# Side-chain swaps on a minibinder for a Halioglobus maricola DUF1330 protein

The most distinctive residue of this site was a tyrosine on one of the target's helices, with a phenylalanine and a leucine close by and acidic side chains on either flank. The target was a DUF1330 domain-containing protein from Halioglobus maricola, possibly just one domain of it, and the binder was an 80-residue helical minibinder. Every structure and binding effect here came from computation, not measurement.

Target sequence: MDMNPLTHLDKAQPAQMSDEPVIVLNLLKFKSAESQDSYLDYAASFFKTFGARGAEALYCGKLMEKVQGDAGDWDIVILVRYTNRKMFYDMLRSEEYQAFSYLREDALENAVLQPSEAVMPYRTESIEFEGGDWLGEIQKRLAS

Starting binder: MTPEEKAEKERLAEELKGLFRAFAAIVRESGLMNEPSNEARDRFVELHTEILRADSAEDFERAYEEARALLDDYVRRKAQ

This is the structural model for those sequences.
Amino acid sequence: MDMNPLTHLDKAQPAQMSDEPVIVLNLLKFKSAESQDSYLDYAASFFKTFGARGAEALYCGKLMEKVQGDAGDWDIVILVRYTNRKMFYDMLRSEEYQAFSYLREDALENAVLQPSEAVMPYRTESIEFEGGDWLGEIQKRLAS
Amino acid sequence: MTPEEKAEKERLAEELKGLFRAFAAIVRESGLMNEPSNEARDRFVELHTEILRADSAEDFERAYEEARALLDDYVRRKAQ
């Protein structure tokens, strides 16, 4: 599967989009342990560019044993909230995103990128790490 | 722009991706989300866009040379 999301947009993007926030599911399978670094480089660029526009990581988890299901084999789940679906699709089409999106392609063997609408309130709070380098803290926790 | 110049523009855009990969690896050693690194990332993103939008060889070559200089500056800093 082509890891460039742009190649899939014509089939995915709806004709009408609400203004409601969306949470985008990312299921990620890395090519190697070393390729995970490229994903972190991508994430640093992504959140620097789109964080001020409302993109926010809500959850990052290491996936453990699959208790049930046949779909894919994944290393990491990330939930990212966008202000609305339009912002998400505009981001994917932007030249700014294309300036670093290849770092994501470098990293990933397989991926799911799927918007969802919340049907109940979140029970999480954004936590700012000391010094603002929250991705650096995630990197340390992933290495442990 | 001639076909040859358009091809060179696209080649330099690909070269800039290589420069950014190297830059990102250097920056990762000092922290992923610090302010000096973020400013340089913004500049690389701008330069990539400038190459893609350039209508003249002078413009896309200048943008590429600036990206090269930015990377060289970071390589020199790491060697100190």

In the starting model, Lys17, Phe20 and Arg21 on the binder's first helix gathered around that tyrosine, the target's Tyr102. The binder's second helix ran from the target's Lys48 to its Glu95. Each trial was built on the running best, initially this starting design.

## Trial 1: Tyrosine in place of Asp42

With tyrosine in place of the binder's Asp42, predicted binding weakened sharply relative to the running best. The aspartate, on helix 2, had formed a salt bridge with the target's Lys48. Tyrosine lay against that lysine and the target's Ala44, but had no charge to offer. The pose also shifted, and the binder's Arg53 lost its packing against the target's Glu95. The extra surface apparently could not pay for the missing ion pair.

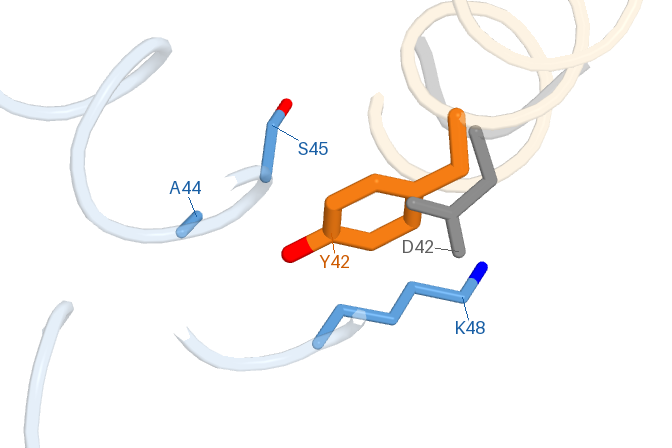
Tyrosine in place of Asp42 by the target's Ala44, Ser45 and Lys48, with the old binder laid onto the new pose (old side chain gray, new one orange, target residues blue). Each close-up shows one of several predicted models, with close polar atoms joined by dashes; the text follows the consensus of the predictions, so the two can differ.

## Trial 2: Histidine in place of Arg28

Benchmarked against the running best, the variant with histidine in place of Arg28 ranked far lower for predicted binding. From helix 1, the arginine had made salt bridges to the target's Asp37 and Asp41. Histidine is shorter and mostly neutral, so it probably could not do that job. The variant could not be placed reliably on the target.

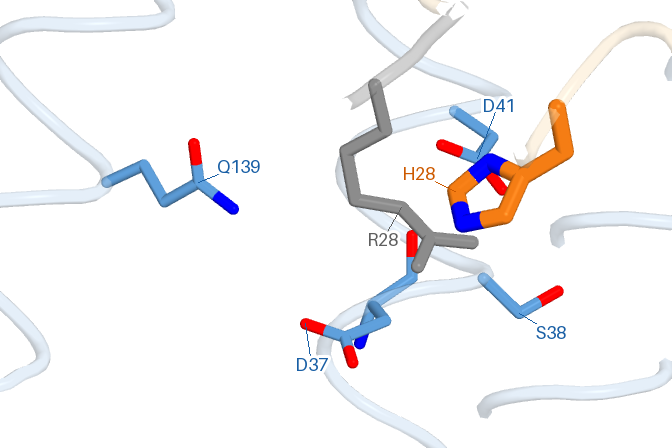
Histidine in place of Arg28, overlaid on the earlier pose with the target's Asp37, Ser38, Asp41 and Gln139.

## Trial 3: Glutamate in place of Lys17, lysine in place of Ala24, arginine in place of Asn38

Modelling glutamate in place of Lys17, lysine in place of Ala24 and arginine in place of Asn38 suggested much poorer binding. The original residues had rested against the target's Tyr102, Asp41 and Lys48, respectively. No dependable pose emerged. Charge repulsion at the target's Lys48 and crowding around binder position 24 were both plausible, but no single swap could be blamed.

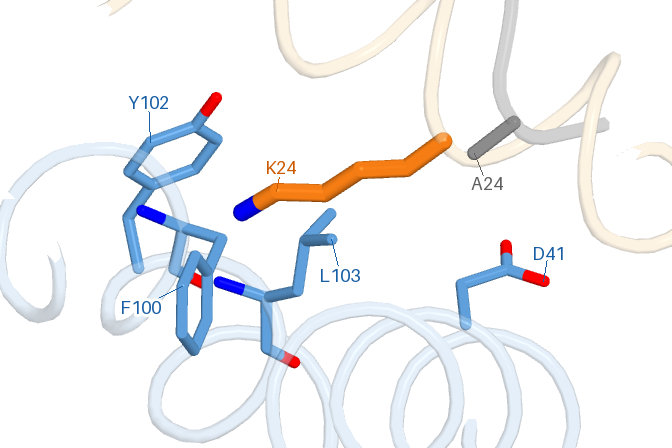
Lysine in place of Ala24, overlaid on the earlier pose with the target's Asp41, Phe100, Tyr102 and Leu103.

## Trial 4: Glycine in place of Asn38

What glycine in place of Asn38 produced was far weaker predicted binding. The asparagine, early in helix 2, had leaned on the target's Lys48, and without it the binder's placement became uncertain. Glycine removes the side chain and tends to loosen helices, and either effect may have mattered.

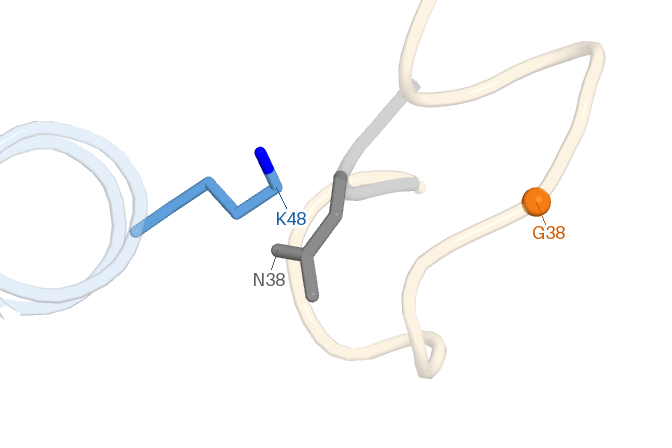
Glycine in place of Asn38, overlaid on the earlier pose with the target's Lys48.

## Trial 5: Tyrosine in place of Phe20

Tyrosine in place of Phe20 sent predicted binding up, and this variant became the running best. The phenylalanine, on helix 1, had nestled against the target's Phe100, Tyr102 and Leu103. Tyrosine kept only the Leu103 contact among these, but hydrogen-bonded to the target's Asp41. The likely lesson was that this spot lay between greasy and polar surfaces, and a ring tipped with a hydroxyl could serve both.

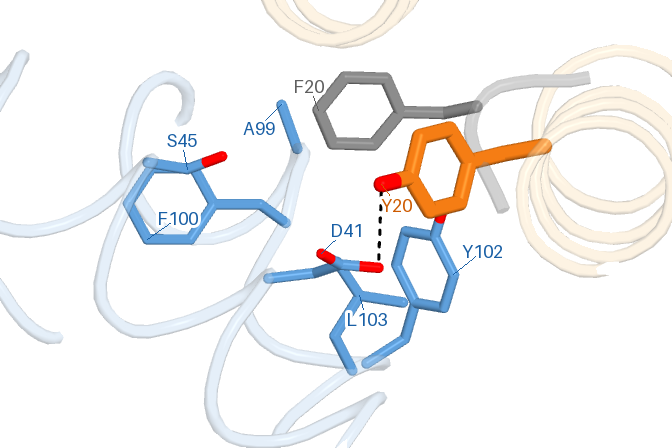
Tyrosine in place of Phe20 among the target's Asp41, Ser45, Ala99, Phe100, Tyr102 and Leu103.

## Trial 6: Phenylalanine in place of Leu19

The prediction for phenylalanine in place of Leu19 was much weaker binding than the running best. Neither side chain made lasting contact with the target, so the contacts did not explain the drop. The larger ring might have disturbed the binder's own packing beside Tyr20.

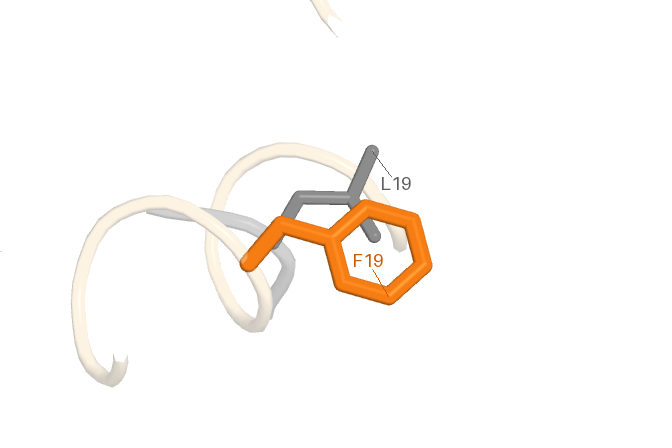
Phenylalanine in place of Leu19, with no target residue near enough to draw.

## Trial 7: Serine in place of Arg28

Set against the running best, serine in place of Arg28 ranked far lower for computed binding. In this background the arginine had packed and paired with the target's Asp37, whereas the serine variant found no convincing pose. Together with the histidine result, this suggested that the position needed length and positive charge, with polarity alone falling short.

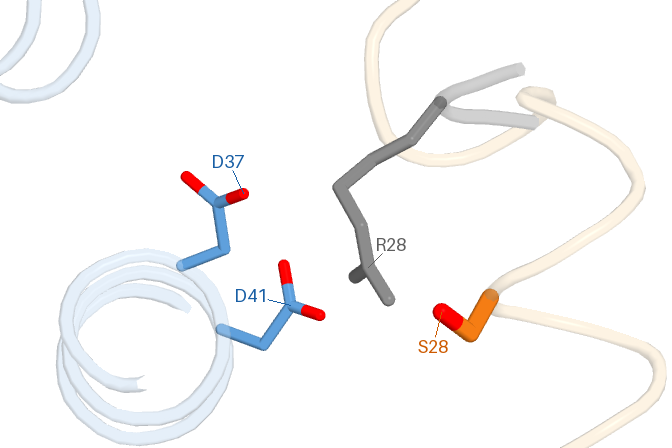
Serine in place of Arg28, overlaid on the earlier pose with the target's Asp37 and Asp41.

## Trial 8: Serine in place of Arg21, asparagine in place of Asp42, lysine in place of Arg53

Evaluating serine in place of Arg21, asparagine in place of Asp42 and lysine in place of Arg53 pointed to much poorer predicted binding. Arg21 had lain on the target's Tyr102 and paired with its Asp106, Asp42 had paired with its Lys48, and Arg53 with its Glu95 and Glu96. No trustworthy pose remained. The first two swaps erased charges while the third kept one, though their effects could not be separated here.

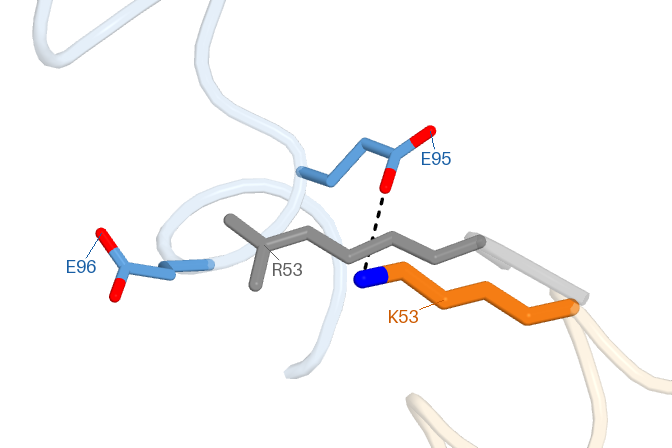
Lysine in place of Arg53 with the target's Glu95 and Glu96.

## Trial 9: Tyrosine in place of Arg41

What came of tyrosine in place of the binder's Arg41 was far weaker modelled binding. This helix 2 arginine had rested on the target's Asp41, though without a salt bridge. The variant's position on the target was unresolved. A flexible, positive side chain may simply have suited that acidic neighborhood better than a stiff ring.

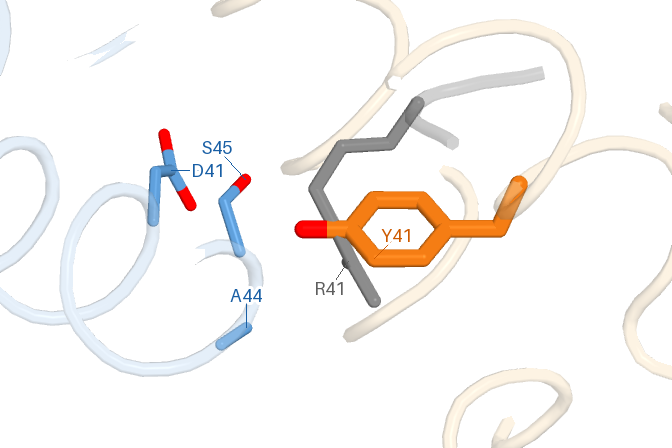
Tyrosine in place of the binder's Arg41 with the target's Asp41, Ala44 and Ser45.

## Trial 10: Lysine in place of Tyr20

Lysine in place of Tyr20 took predicted binding well below the running best. The tyrosine had hydrogen-bonded to the target's Asp41 while touching its Leu103. Lysine could in principle have paired with the aspartate, yet no credible complex emerged. Since phenylalanine and tyrosine had both supported a pose, the ring itself probably mattered.

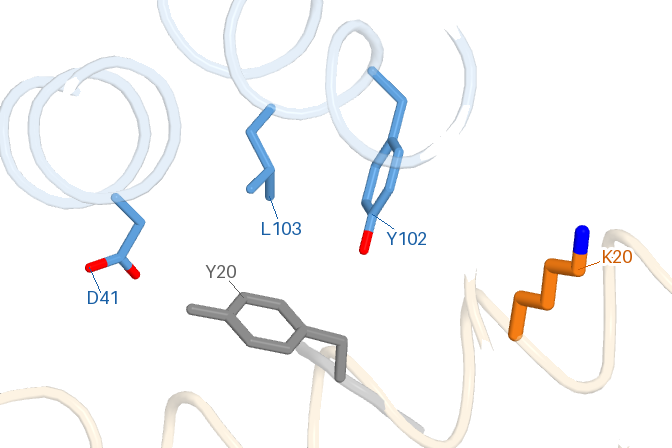
Lysine in place of Tyr20, overlaid on the earlier pose with the target's Asp41, Tyr102 and Leu103.

## Trial 11: Phenylalanine in place of Tyr20, isoleucine in place of Val45, leucine in place of His48

With phenylalanine in place of Tyr20, isoleucine in place of Val45 and leucine in place of His48, predicted binding weakened greatly, and the pose became uncertain. The first swap undid the gain of trial 5 by removing the hydroxyl that had reached the target's Asp41. Val45 had touched the target's Phe100. His48 had sat against the target's Ala99 and Tyr102 and hydrogen-bonded to the Ala99 backbone, which a leucine side chain cannot do. A greasier face apparently did not help, although each swap's share was unknown.

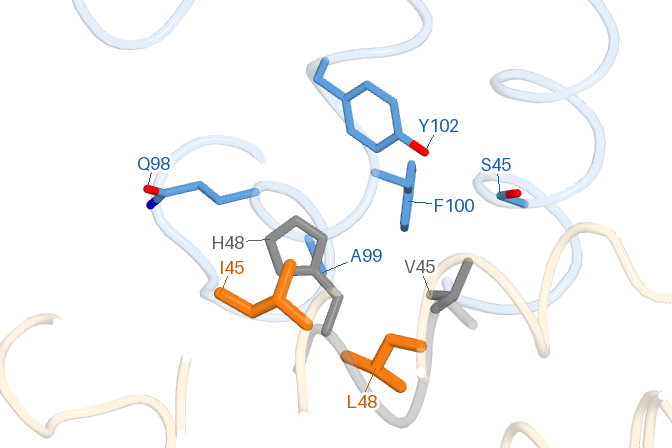
Leucine in place of His48 and isoleucine in place of Val45, with the target's Ser45, Gln98, Ala99, Phe100 and Tyr102.

## Trial 12: Tryptophan in place of Tyr74

Compared with the running best, tryptophan in place of Tyr74 ranked about equally for predicted binding. This helix 3 position had no persistent target contact with either ring, which probably explained the indifference. The swap was not kept.

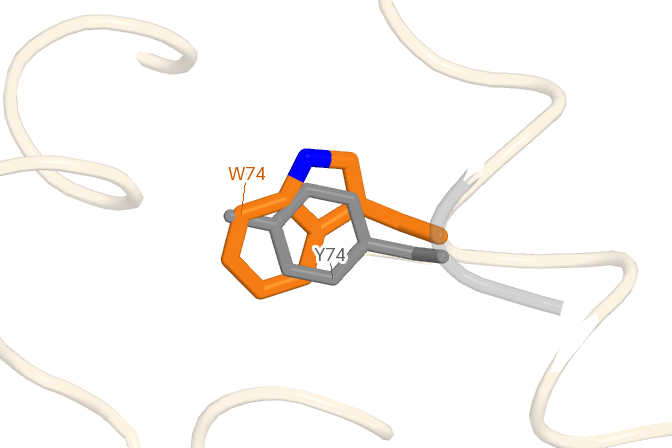
Tryptophan in place of Tyr74, with no target residue near enough to draw.

## Trial 13: Glycine in place of Val45

Modelling glycine in place of Val45 suggested much poorer binding. The valine, midway along helix 2, had packed against the target's Phe100, and the glycine variant had no well-defined pose. Stripping the side chain likely left a gap beside that ring and may also have softened the helix.

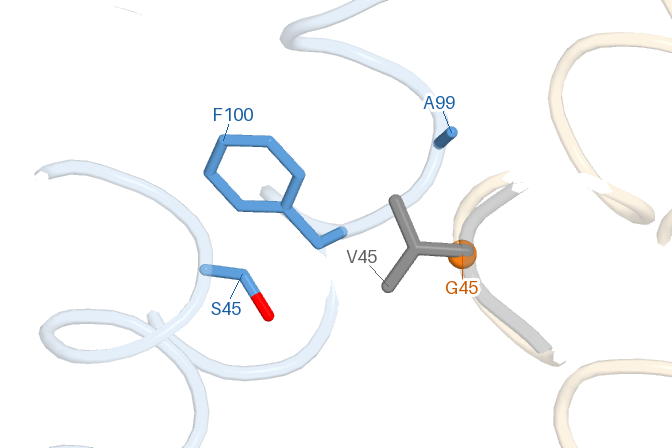
Glycine in place of Val45, overlaid on the earlier pose with the target's Ser45, Ala99 and Phe100.

## Trial 14: Lysine in place of Arg53

What lysine in place of Arg53 produced on its own was essentially unaltered predicted binding. The arginine, late in helix 2, had formed salt bridges with the target's Glu95 and Glu96. Lysine still paired with Glu96 and lay against Glu95, so a long positive side chain seemed sufficient. This shifted suspicion in trial 8 toward the other swaps. Arginine stayed in the running best.

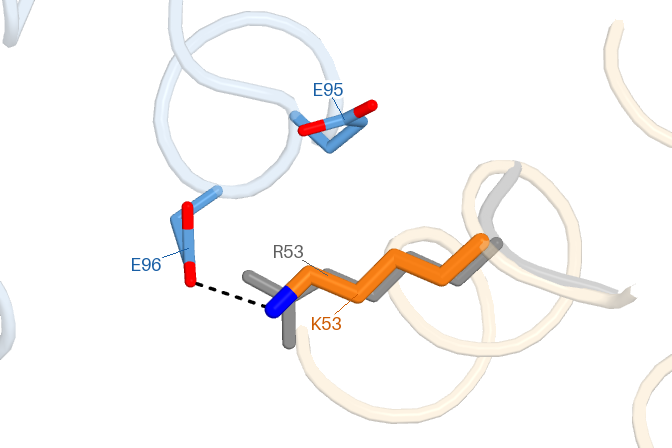
Lysine in place of Arg53 beside the target's Glu95 and Glu96.

## Trial 15: Methionine in place of Leu52

Methionine in place of Leu52 left predicted binding roughly flat, and it was not carried forward. The leucine, on helix 2, had touched the target's Glu95, Gln98 and Ala99, while methionine held no steady contact and the pose moved. The binder's Tyr20 switched its hydrogen bond from the target's Asp41 to its Ser45, and picked up packing on Phe100 and Tyr102. Meanwhile, the binder's Asp42 lost its salt bridge to the target's Lys48, and its Val45 came away from Phe100. The gains and losses may have cancelled.

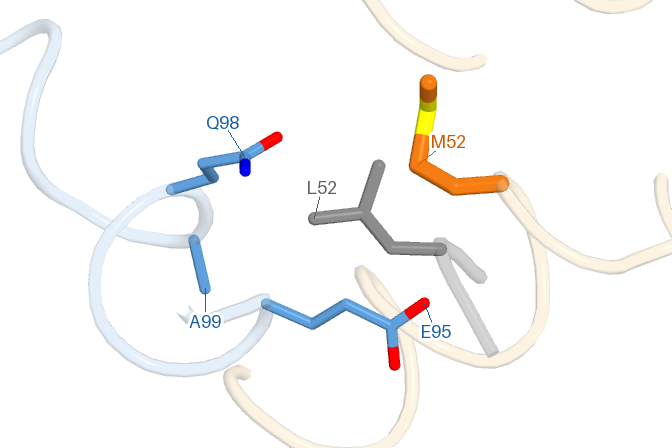
Methionine in place of Leu52 with the target's Glu95, Gln98 and Ala99.

## Trial 16: Isoleucine in place of Val45

With isoleucine alone in place of Val45, predicted binding weakened relative to the running best, though less severely than with glycine. Both valine and isoleucine packed on the target's Phe100, so the contacts offered no clear reason. The longer branched side chain may have fitted the space less comfortably.

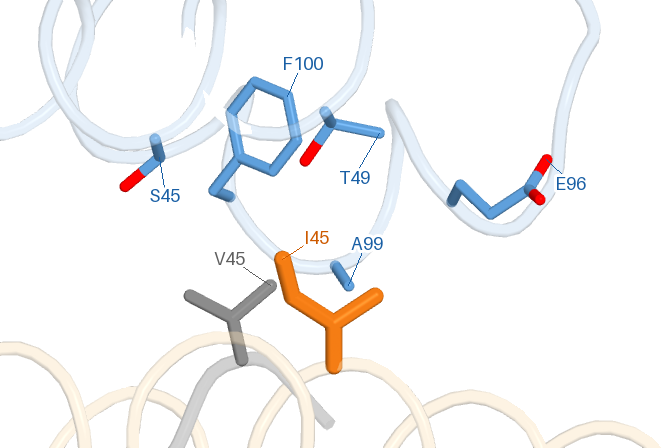
Isoleucine in place of Val45 with the target's Ser45, Thr49, Glu96, Ala99 and Phe100.

## Trial 17: Glutamine in place of Met33, asparagine in place of Val45, arginine in place of Glu61

Benchmarked against the running best, the variant with glutamine in place of Met33, asparagine in place of Val45 and arginine in place of Glu61 ranked higher for predicted binding. All three swaps were carried forward. Asparagine kept valine's contact with the target's Phe100 and added a hydrogen bond to the target's Ser45. Nearby, the binder's Thr49 came to rest on the target's Glu95, while its Leu52 left Ala99.

Binder positions 33, in a loop, and 61, on helix 3, had no stable target contact immediately before or after the swaps. The new hydrogen bond was therefore a tempting explanation, but asparagine was never tried alone and could not be given the credit.

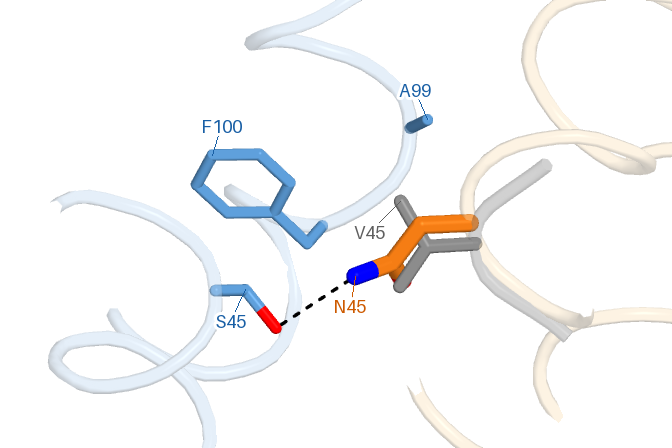
Asparagine in place of Val45 with the target's Ser45, Ala99 and Phe100.

## Trial 18: Arginine in place of Leu52

Assessing arginine in place of Leu52 suggested much poorer predicted binding. The leucine had lain against the target's Glu95 and Gln98. Despite the nearby glutamate, the arginine variant could not be positioned with confidence. Given that methionine had been tolerated, the spot seemed to prefer an uncharged side chain of moderate size.

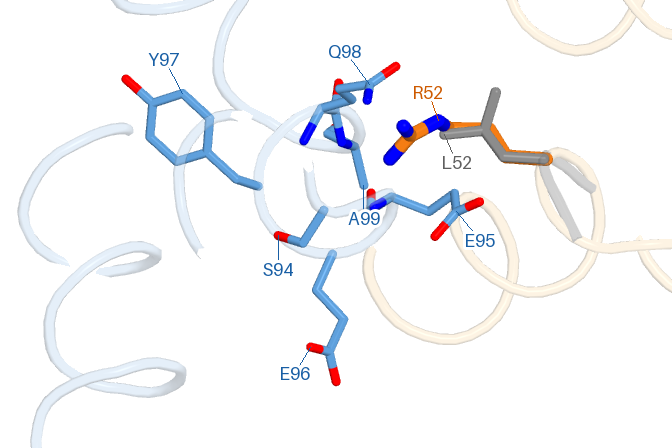
Arginine in place of Leu52, overlaid on the earlier pose with the target's Ser94, Glu95, Glu96, Tyr97, Gln98 and Ala99.

## The overall best design

The design from trial 17 was the overall best, carrying Tyr20, Gln33, Asn45 and Arg61. Its predicted binding was far better than the starting design's, and its interface was modelled with confidence.

Final binder: MTPEEKAEKERLAEELKGLYRAFAAIVRESGLQNEPSNEARDRFNELHTEILRADSAEDFRRAYEEARALLDDYVRRKAQ

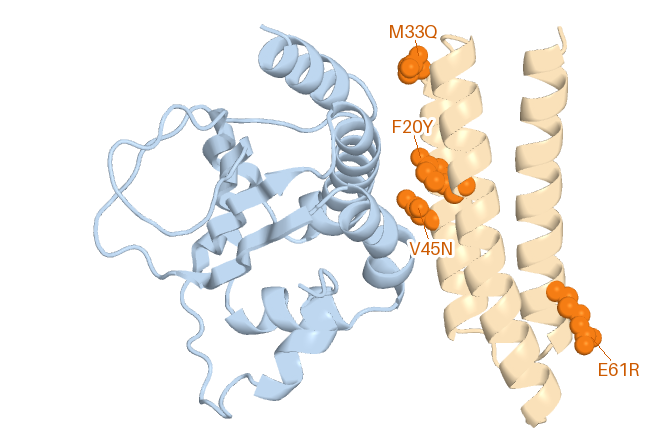
The whole final complex, with the target pale blue, the binder pale orange and the side chains that differ from the start as orange spheres.

## What this target wants from a binder

At the center, the predictions favored an aromatic ring with a hydroxyl at binder position 20, touching the target's Leu103 and hydrogen-bonding to its Asp41. Position 45 needed a compact side chain against the target's Phe100. Asparagine, which also reached the target's Ser45, was part of the best combination. The binder's Lys17 and His48 lay against the target's Tyr102, with His48 also bonding to the Ala99 backbone, but neither was tested alone.

Around the rim, the predictions favored complementary charges: arginine at binder position 28 for the target's Asp37, aspartate at 42 for its Lys48, and arginine or lysine at 53 for its Glu95 and Glu96. The binder's Arg21 paired with the target's Asp106, although it too was changed only in combination. Binder position 52 suited leucine or methionine.

The predictions argued against glycine at binder positions 38 and 45, isoleucine at 45, and shorter, largely neutral residues at 28. They also disfavored new rings at 19, 41 or 42, and positive charges at 20 or 52, even with target carboxylates close by.